# Side-chain choices in a minibinder against a GFA family protein

The target is a GFA family protein from an unclassified Mesorhizobium, possibly just one domain of it.

Target sequence: MHRRQQVRHESTKVTGGCLCGSVRYEAEVYLHNGYICHCTICQRSTGQPAEITVLVKAGTLRYLKDEPKYYASSDDGKRGFCGHCGSRIVWQASRWKDDWLTNITVGTLDRPDEARVTRHIYTDTQLSWYRVCEELPKLTESDAGRLIELLRDELRPELPRRLGNEGEL

The site combines strands around Y35, L55 and R119, a helix carrying L147, and loops that include both ends of the chain. The binder has 79 residues and meets it with two helices.

Starting binder: SEIEELEDIIEELEEYLDYLERILDKIEEEIEELEESPEDNKNQISALEFIEFIVEIIYEDVVDELEAVEKELAEVKRQ

Predicted structure:
């Protein structure tokens, strides 16, 4: 079957790890498409005004030493941290297996300054005194809500077995 | 049988790709409409472009998985 031609996005090989060195990783990430999330879960889970991450290309994340421990921070996702020192490493969508739909915190990259951030999301809860990268686009929860309705599809299939963490869906 | 199971998995993956293509088509149509007044709609366009990026990387990954399963099926059929 002929598939629709899609834009292929460039990924970059990276390495990184936690503060104490117990968790070390290598991955391919979309290093130039980082984003700043101002949602309250991001704020609470990091203790910082926002969480800054890059998305991982599926199938490429490997842990070279210890693996992170995880906390299910919502029905949609879980957040990984070093069990020894607490460094926040990763977020992973709960429905996807392994490293499918996963992001990595920019601060745990070995060369974090090579990342580029392209946008703010969930600015509805952005702290009023936290003003960084003001030139970048800012997305609100209202923008997300309109997109969800726009993108509603009555023929949405179940998540294929090869992609999911849960049993039959 | 193993062949039938792999064929069912391929069908599931292909159905999911069809869904993602419909989502991408809707996003592209909305961006085209919003681009008629780009200064008024810049945040909405950026939101759609972000969602489009996420759907596109998922699409790439699902295509790669489909290809891997197709190779697995071909190998089983040669046995």
């Amino acid at each position: 079957m002929h598939r629709r031609q899609q834009v292929r996005h460039e990924s970059t090989k990276v390495t990184g790890g936690c503060l104490c060195g117990s968790v070390r990783y290598e991955a391919e990430v979309y290093l130039h498409n980082g984003y700043i999330c101002h949602c309250t879960i991001c704020q609470r889970s990091t203790g910082q005004p926002a969480e800054i991450t890059v998305l991982v290309k599926a199938g490429t994340l490997r842990y070279l030493k210890d693996e992170p421990k995880y906390y299910a921070s919502s029905d949609d996702g879980k957040r990984g941290f070093c069990g020894h020192c607490g460094s926040r490493i990763v977020w992973q969508a709960s429905r996807w297996k392994d490293d499918w739909l996963t992001n990595i915190t920019v601060g745990t990259l070995d060369r974090p300054d090579e990342a580029r951030v392209t946008r703010h999301i969930y600015t509805d809860t952005q702290l009023s005194w936290y003003r960084v990268c003001e030139e970048l686009p800012k997305l609100t929860e209202s923008d997300a809500g309109r997109l969800i309705e726009l993108l509603r599809d009555e023929l949405r299939p179940e998540l294929p077995r090869r992609l999911g963490n849960e049993g039959e869906l | 049988s193993e062949i039938e199971e792999l064929e069912d998995i391929i069908e599931e993956l292909e159905e999911y790709l069809d869904y993602l293509e419909r989502i991408l088509d809707k996003i592209e149509e909305e961006i085209e409409e919003l681009e008629e007044s780009p200064e008024d709609n810049k945040n909405q366009i950026s939101a759609l472009e972000f969602i489009e990026f996420i759907v596109e990387i998922i699409y790439e990954d699902v295509v790669d998985e489909l290809e891997a399963v197709e190779k697995e099926l071909a190998e089983v059929k040669r046995q």

All structures and binding effects here are computed, not measured. Each variant adds two mutations to the working design, initially the starting binder, and replaces it only if predicted to bind better. Mutated positions are always the binder's.

## Variant 1

The mutations are I to L at position 27, which touches target L151, and I to V at position 54, which grazes target L55 and L101. Would this variant be predicted to bind less well than the working design?

Result: No, about as well. L27 shifts to target L147 and V54 keeps its light contacts, so both positions seem to tolerate similar hydrophobic residues.

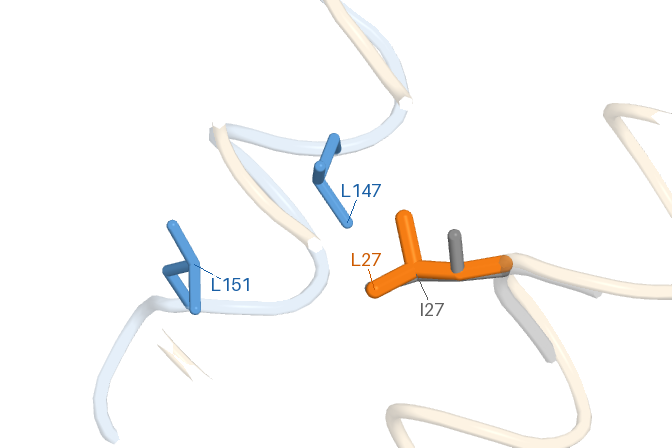
I to L at position 27 near target L147 and L151, with the old side chain gray, the new one orange and target residues blue. Each close-up shows one of several predicted models, with close polar atoms joined by dashes; only those that persist from model to model count as bonds in the text.

## Variant 2

This variant has N to W at position 43, which brushes target P137, K138 and D143, and D to W at position 61, which rests on target A58 and W100. Does the modelled grip weaken or strengthen?

Result: Neither; it is essentially unchanged. W43 lies against target L136, P137 and K138, and W61 adds W96 and L163. The cost of losing the hydrogen bond from binder E60 to target H9 may offset this packing.

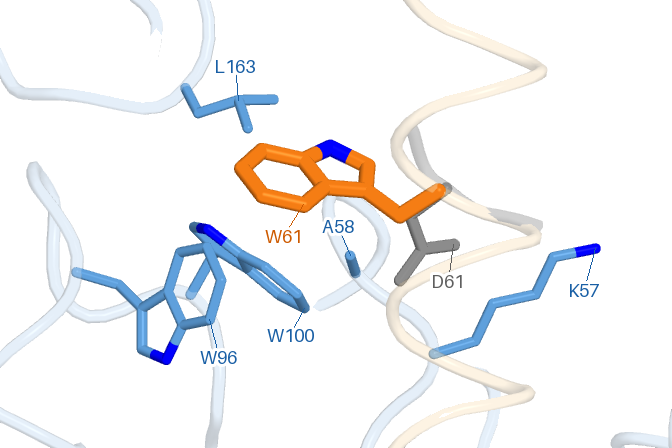
D to W at position 61, with target A58, W96, W100 and L163.

## Variant 3

E to D at position 12 shortens a side chain that touches target P160 and forms a salt bridge with R161. E to R at position 14 changes a residue whose backbone hydrogen-bonds to target R3. Would this count as predicted affinity maturation?

Result: No, predicted affinity stays flat. D12 only grazes target R162, and R14 finds no steady partner. The original bonds appear dispensable.

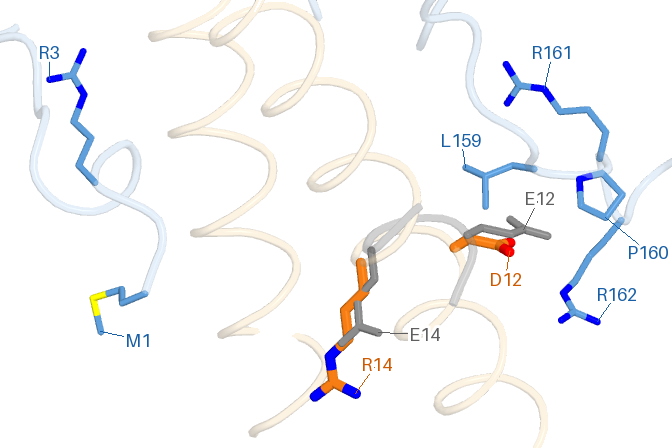
E to D at position 12 and E to R at position 14, near target R3, P160, R161 and R162.

## Variant 4

Y to I at position 16 replaces a ring lying on target W96, P157, L159, P160 and L163. S to W at position 46 replaces a residue that hydrogen-bonds to target R119 and touches P137. Is the predicted binder stronger or weaker?

Result: Neither; it is equivalent. I16 retains only target P160, and W46 only P137. The old contacts may contribute little, or new packing by binder Y19 and I58 may compensate.

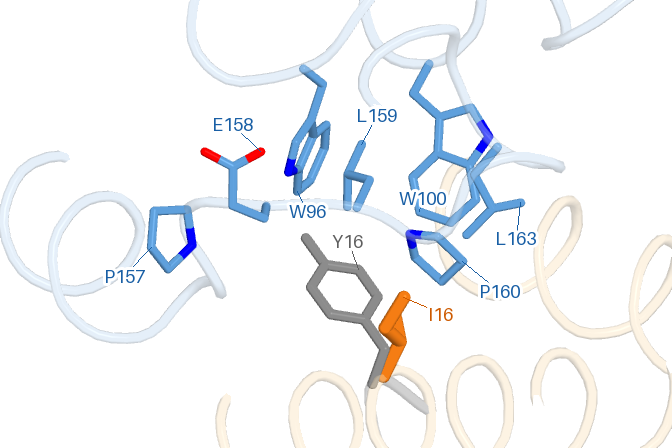
Y to I at position 16, with target W96, P157, L159, P160 and L163.

## Variant 5

The mutations are E to D at position 21, which pairs with target R3 and touches R4, and S to E at position 46, the hydrogen-bonding partner of target R119. Is this variant expected to bind less well?

Result: No, it is predicted to bind better and becomes the working design. D21 gains a salt bridge and a backbone hydrogen bond with target R4, while E46 forms a salt bridge with R119. Matching acids to these positively charged arginines plausibly helps, though the two contributions cannot be separated.

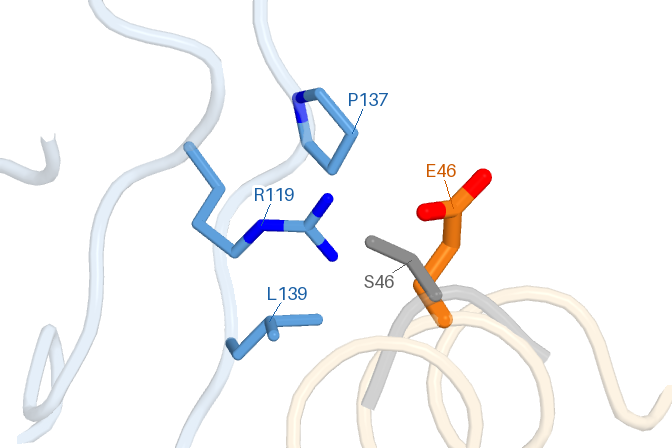
S to E at position 46, with target R119, P137 and L139.

## Variant 6

This variant has A to E at position 47, which touches target L139, D143 and A144, and F to N at position 50, which lies on target Y35, R119 and I121. What happens to the modelled grip?

Result: It weakens. E47 pairs with target R146 but sits near the like-charged D143. N50 loses target Y35 and I121, and binder E46 loses its bonds to R119. Both charge repulsion and the missing ring could contribute.

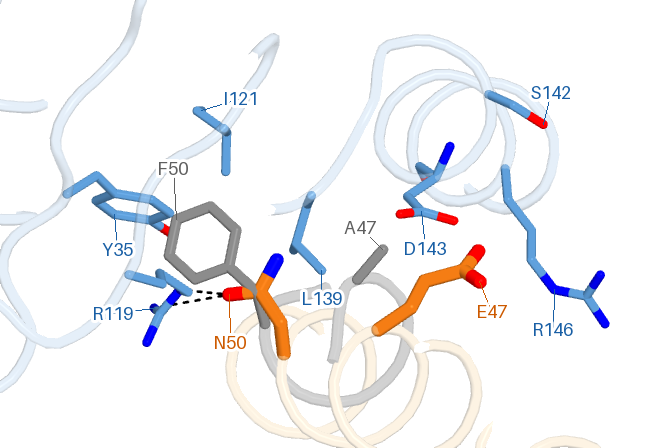
A to E at position 47 and F to N at position 50, with target Y35, R119, I121, D143 and R146.

## Variant 7

I to P at position 54 changes the residue grazing target L55 and L101. E to Q at position 65 neutralizes one that pairs with target K97 and R162 and touches W100 and L163. Would these mutations be expected to mature affinity?

Result: No, they erode predicted affinity. Q65 forms no salt bridge and touches only target R162. P54 keeps its light contacts, but proline lacks the backbone NH a helix needs and may distort the second helix, a problem valine did not pose.

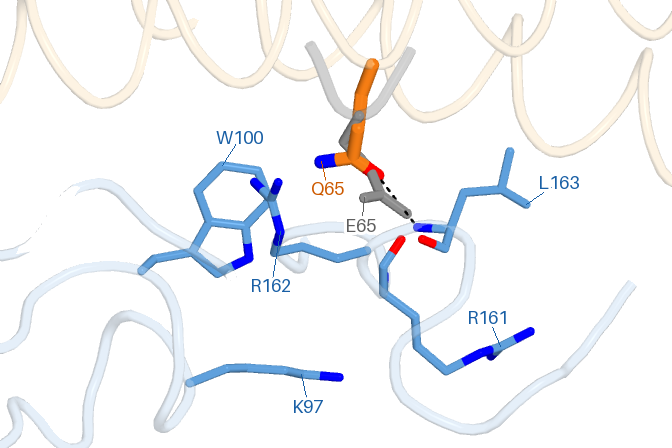
E to Q at position 65, with target K97, W100, R162 and L163.

## Variant 8

The mutations are E to Q at position 12, which bonds to target R161, and I to M at position 51, which touches target L147. Which describes the prediction, a stronger binder or a weaker one?

Result: A stronger binder, which becomes the working design. Q12 rests on target P160, M51 stays on L147, and binder Y16 gains a hydrogen bond to target W96. Flexible methionine may fit better, but the contacts do not settle which mutation helps.

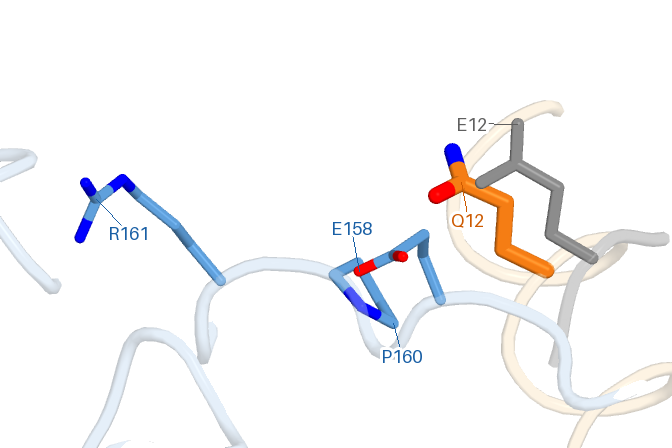
E to Q at position 12, with target E158, P160 and R161.

## Variant 9

F to M at position 53 replaces a ring set among target H9, Y30, N33 and L55. I to L at position 58 changes a residue touching target W96 and L101. Would predicted binding be poorer than the working design's?

Result: Yes, poorer. M53 loses target Y30 and L55, while L58 trades its partners for W100. Both remain hydrophobic, which suggests that shape matters here.

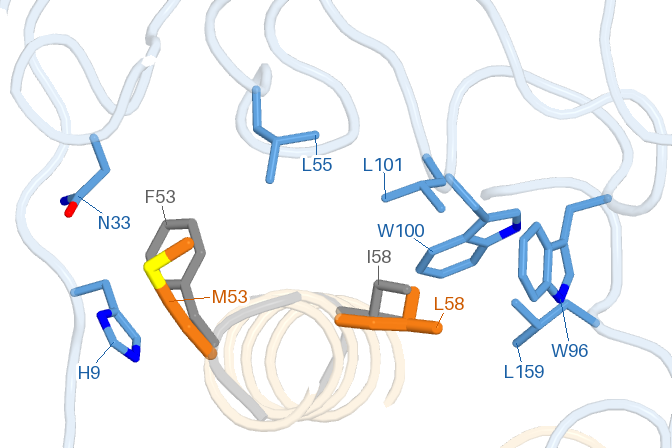
F to M at position 53 and I to L at position 58, with target H9, N33, L55, W96, W100 and L101.

## Variant 10

This variant has E to R at position 2 and K to F at position 42, neither of which has a steady target contact. Does the computed grip loosen or tighten?

Result: Neither. R2 brushes target L163 and F42 settles on P137, contacts probably too peripheral to matter.

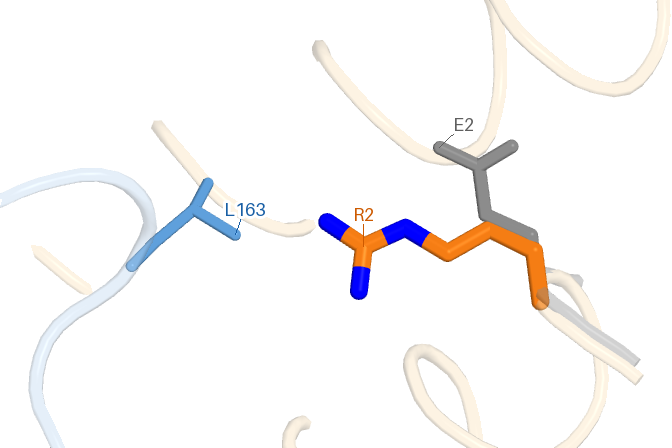
E to R at position 2, near target L163.

## Variant 11

Y to D at position 16 removes a ring that hydrogen-bonds to target W96 and lies along P157, E158 and L159. L to E at position 17 changes a residue touching target R3. Is this an affinity-maturing change in the prediction?

Result: No, predicted affinity holds level. D16 forms a salt bridge with target R156, and E17 with R3. These may offset lost packing, although the isoleucine variant also suggests the ring is dispensable.

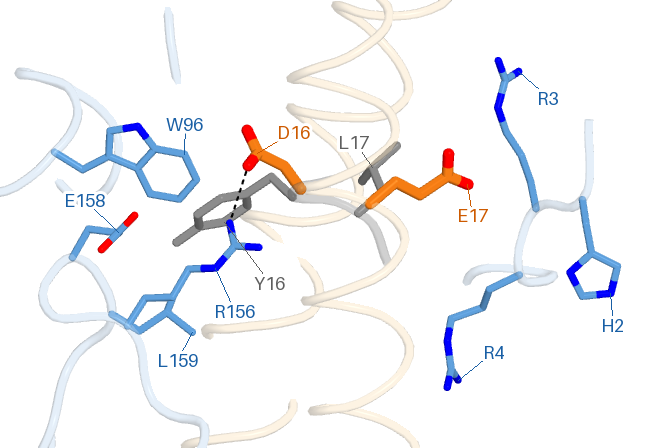
Y to D at position 16 and L to E at position 17, with target R3, W96 and R156.

## Variant 12

The mutations are E to G at position 46, which pairs with target R119 and touches P137 and L139, and V to L at position 63, which touches target Q6. Should a stronger or weaker binder be expected?

Result: A weaker one is predicted. G46 keeps only a backbone hydrogen bond to target R119, and L63 merely grazes R3 and R8. The lost salt bridge is a plausible cause, as is glycine's tendency to loosen helices.

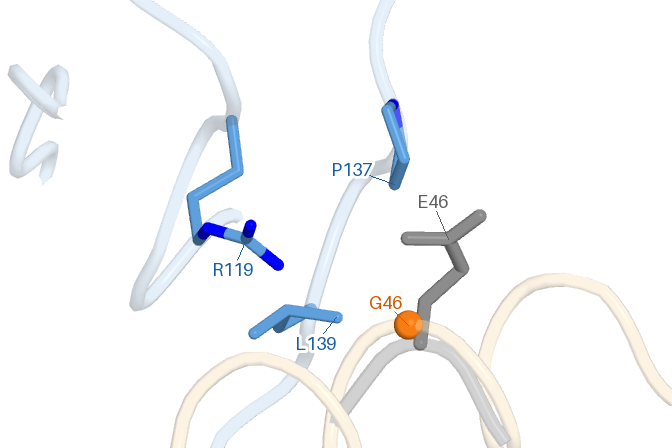
E to G at position 46, with target R119, P137 and L139.

## Variant 13

Y to T at position 19 replaces a ring stretched along target E154 to P157. E to A at position 46 shortens the acid paired with target R119. Is this variant predicted to bind less well?

Result: Yes, less well. T19 only brushes target E154, and A46 loses the salt bridge. Alanine suits helices, so this second decline at position 46 points toward the acid mattering, though the missing tyrosine may share responsibility.

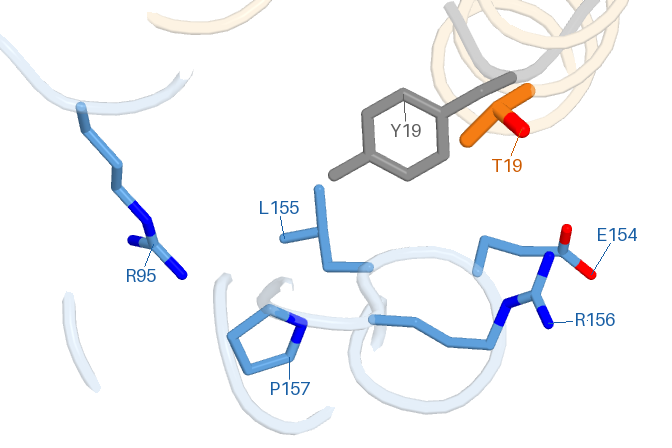
Y to T at position 19, with target E154, L155, R156 and P157.

## Variant 14

This variant has D to Q at position 25, which pairs with target R4, and F to N at position 53, which packs among target H9, Y30, N33 and L55. Does the modelled grip weaken or strengthen?

Result: It weakens sharply. Q25 hardly reaches target R4, and N53 hydrogen-bonds to H9 and N33 but gives up the ring's packing. Together with the methionine variant, this suggests position 53 needs a broad hydrophobic face, although the lost salt bridge may also count.

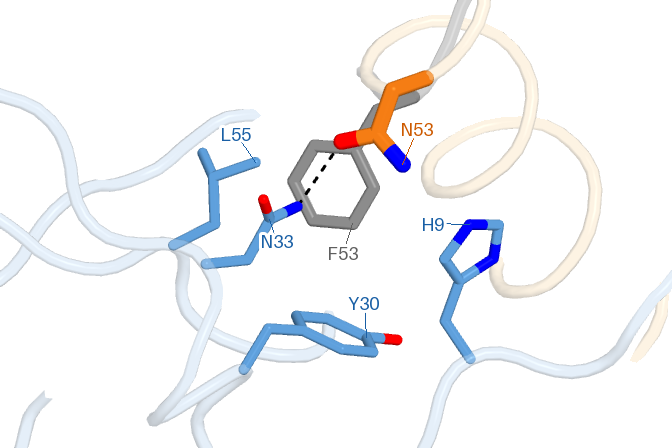
F to N at position 53, with target H9, Y30, N33 and L55.

## Variant 15

The mutations are Y to K at position 19, which lies along target E154 to P157, and F to H at position 50, which rests on target Y35, R119 and I121. Would they mature computed affinity?

Result: No, computed affinity falls. K19 exchanges its packing for a salt bridge with target E158. H50 keeps the same partners but is more polar. Both positions also changed in earlier declines, so each may prefer its original ring.

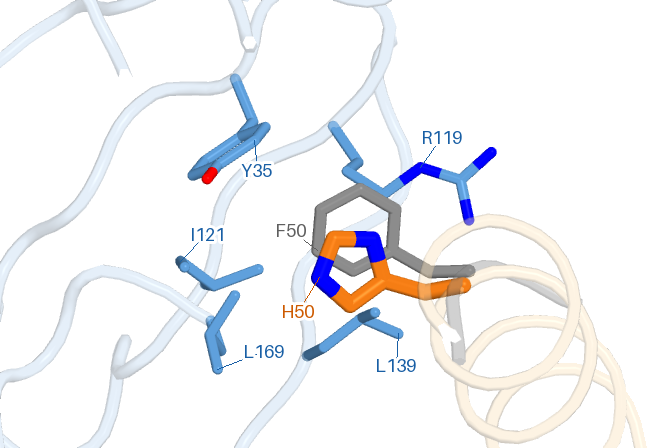
F to H at position 50, with target Y35, R119 and I121.

## Variant 16

A to Y at position 47 enlarges a residue facing target D143 and A144. D to V at position 61 replaces one that pairs with target K57, hydrogen-bonds to the A58 backbone and touches W100. Is the modelled binder stronger or weaker?

Result: Weaker. Y47 adds contacts with target L139 and L147, while V61 loses both polar bonds. Tryptophan was tolerated at position 61 in an earlier design, so crowding at position 47 or valine's poor fit in helices may matter more than the lost charge.

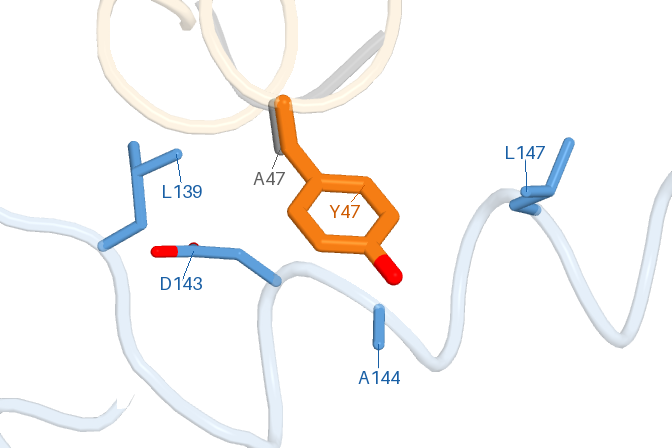
A to Y at position 47, with target L139, D143, A144 and L147.

## Variant 17

The mutations are I to R at position 27, which touches target L147, and V to L at position 62, which touches target W100 and L159. Would this variant be expected to bind less well?

Result: Yes, predicted binding declines. R27 only skims target L150 and E154, and L62 loses L159. Since leucine was tolerated at position 27, a charge may suit this hydrophobic patch poorly, though position 62 could also contribute.

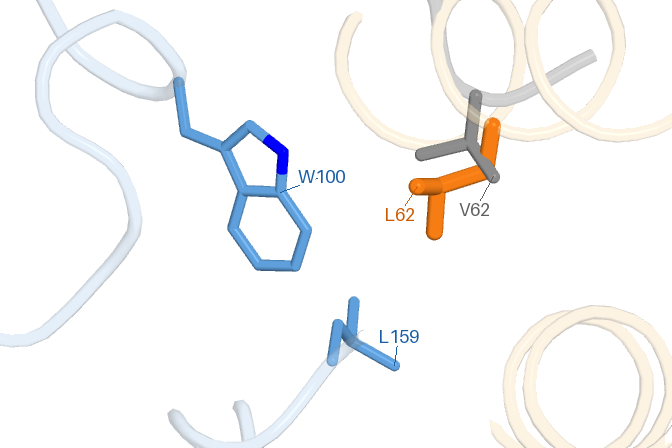
V to L at position 62, with target W100 and L159.

## What this target wants from a binder

The best design is variant 8, predicted to bind far better than the start. It carries E to Q at position 12, E to D at position 21, S to E at position 46 and I to M at position 51.

Final binder: SEIEELEDIIEQLEEYLDYLDRILDKIEEEIEELEESPEDNKNQIEALEFMEFIVEIIYEDVVDELEAVEKELAEVKRQ

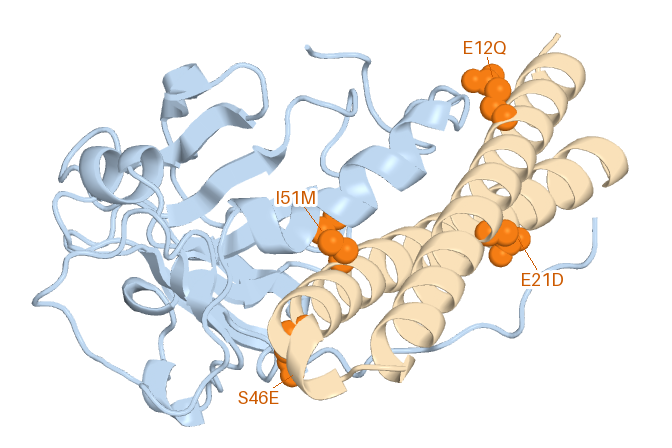
The final complex, with the target pale blue, the binder pale orange and side chains that differ from the start as orange spheres.

Because mutations come in pairs, preferences at single positions are inferences. The predictions favor aromatic rings at binder positions 53, against target H9, Y30 and L55; 50, against target Y35 and I121; and 19, along target E154 to P157. They also favor hydrophobic residues at positions 27 and 51 against target L147, a small residue at 47, and retaining I58 and V62 near target W96 and W100.

Around this packing, the predictions favor acids facing target arginines: binder E46 with R119, D21 and D25 with R4, and possibly E65 near R162. Binder positions 2, 12, 14, 16 and 42 appear more forgiving. The changes to avoid are small or polar replacements for the three rings, bulk or negative charge beside target D143, a charge at position 27, and proline or glycine within the second helix.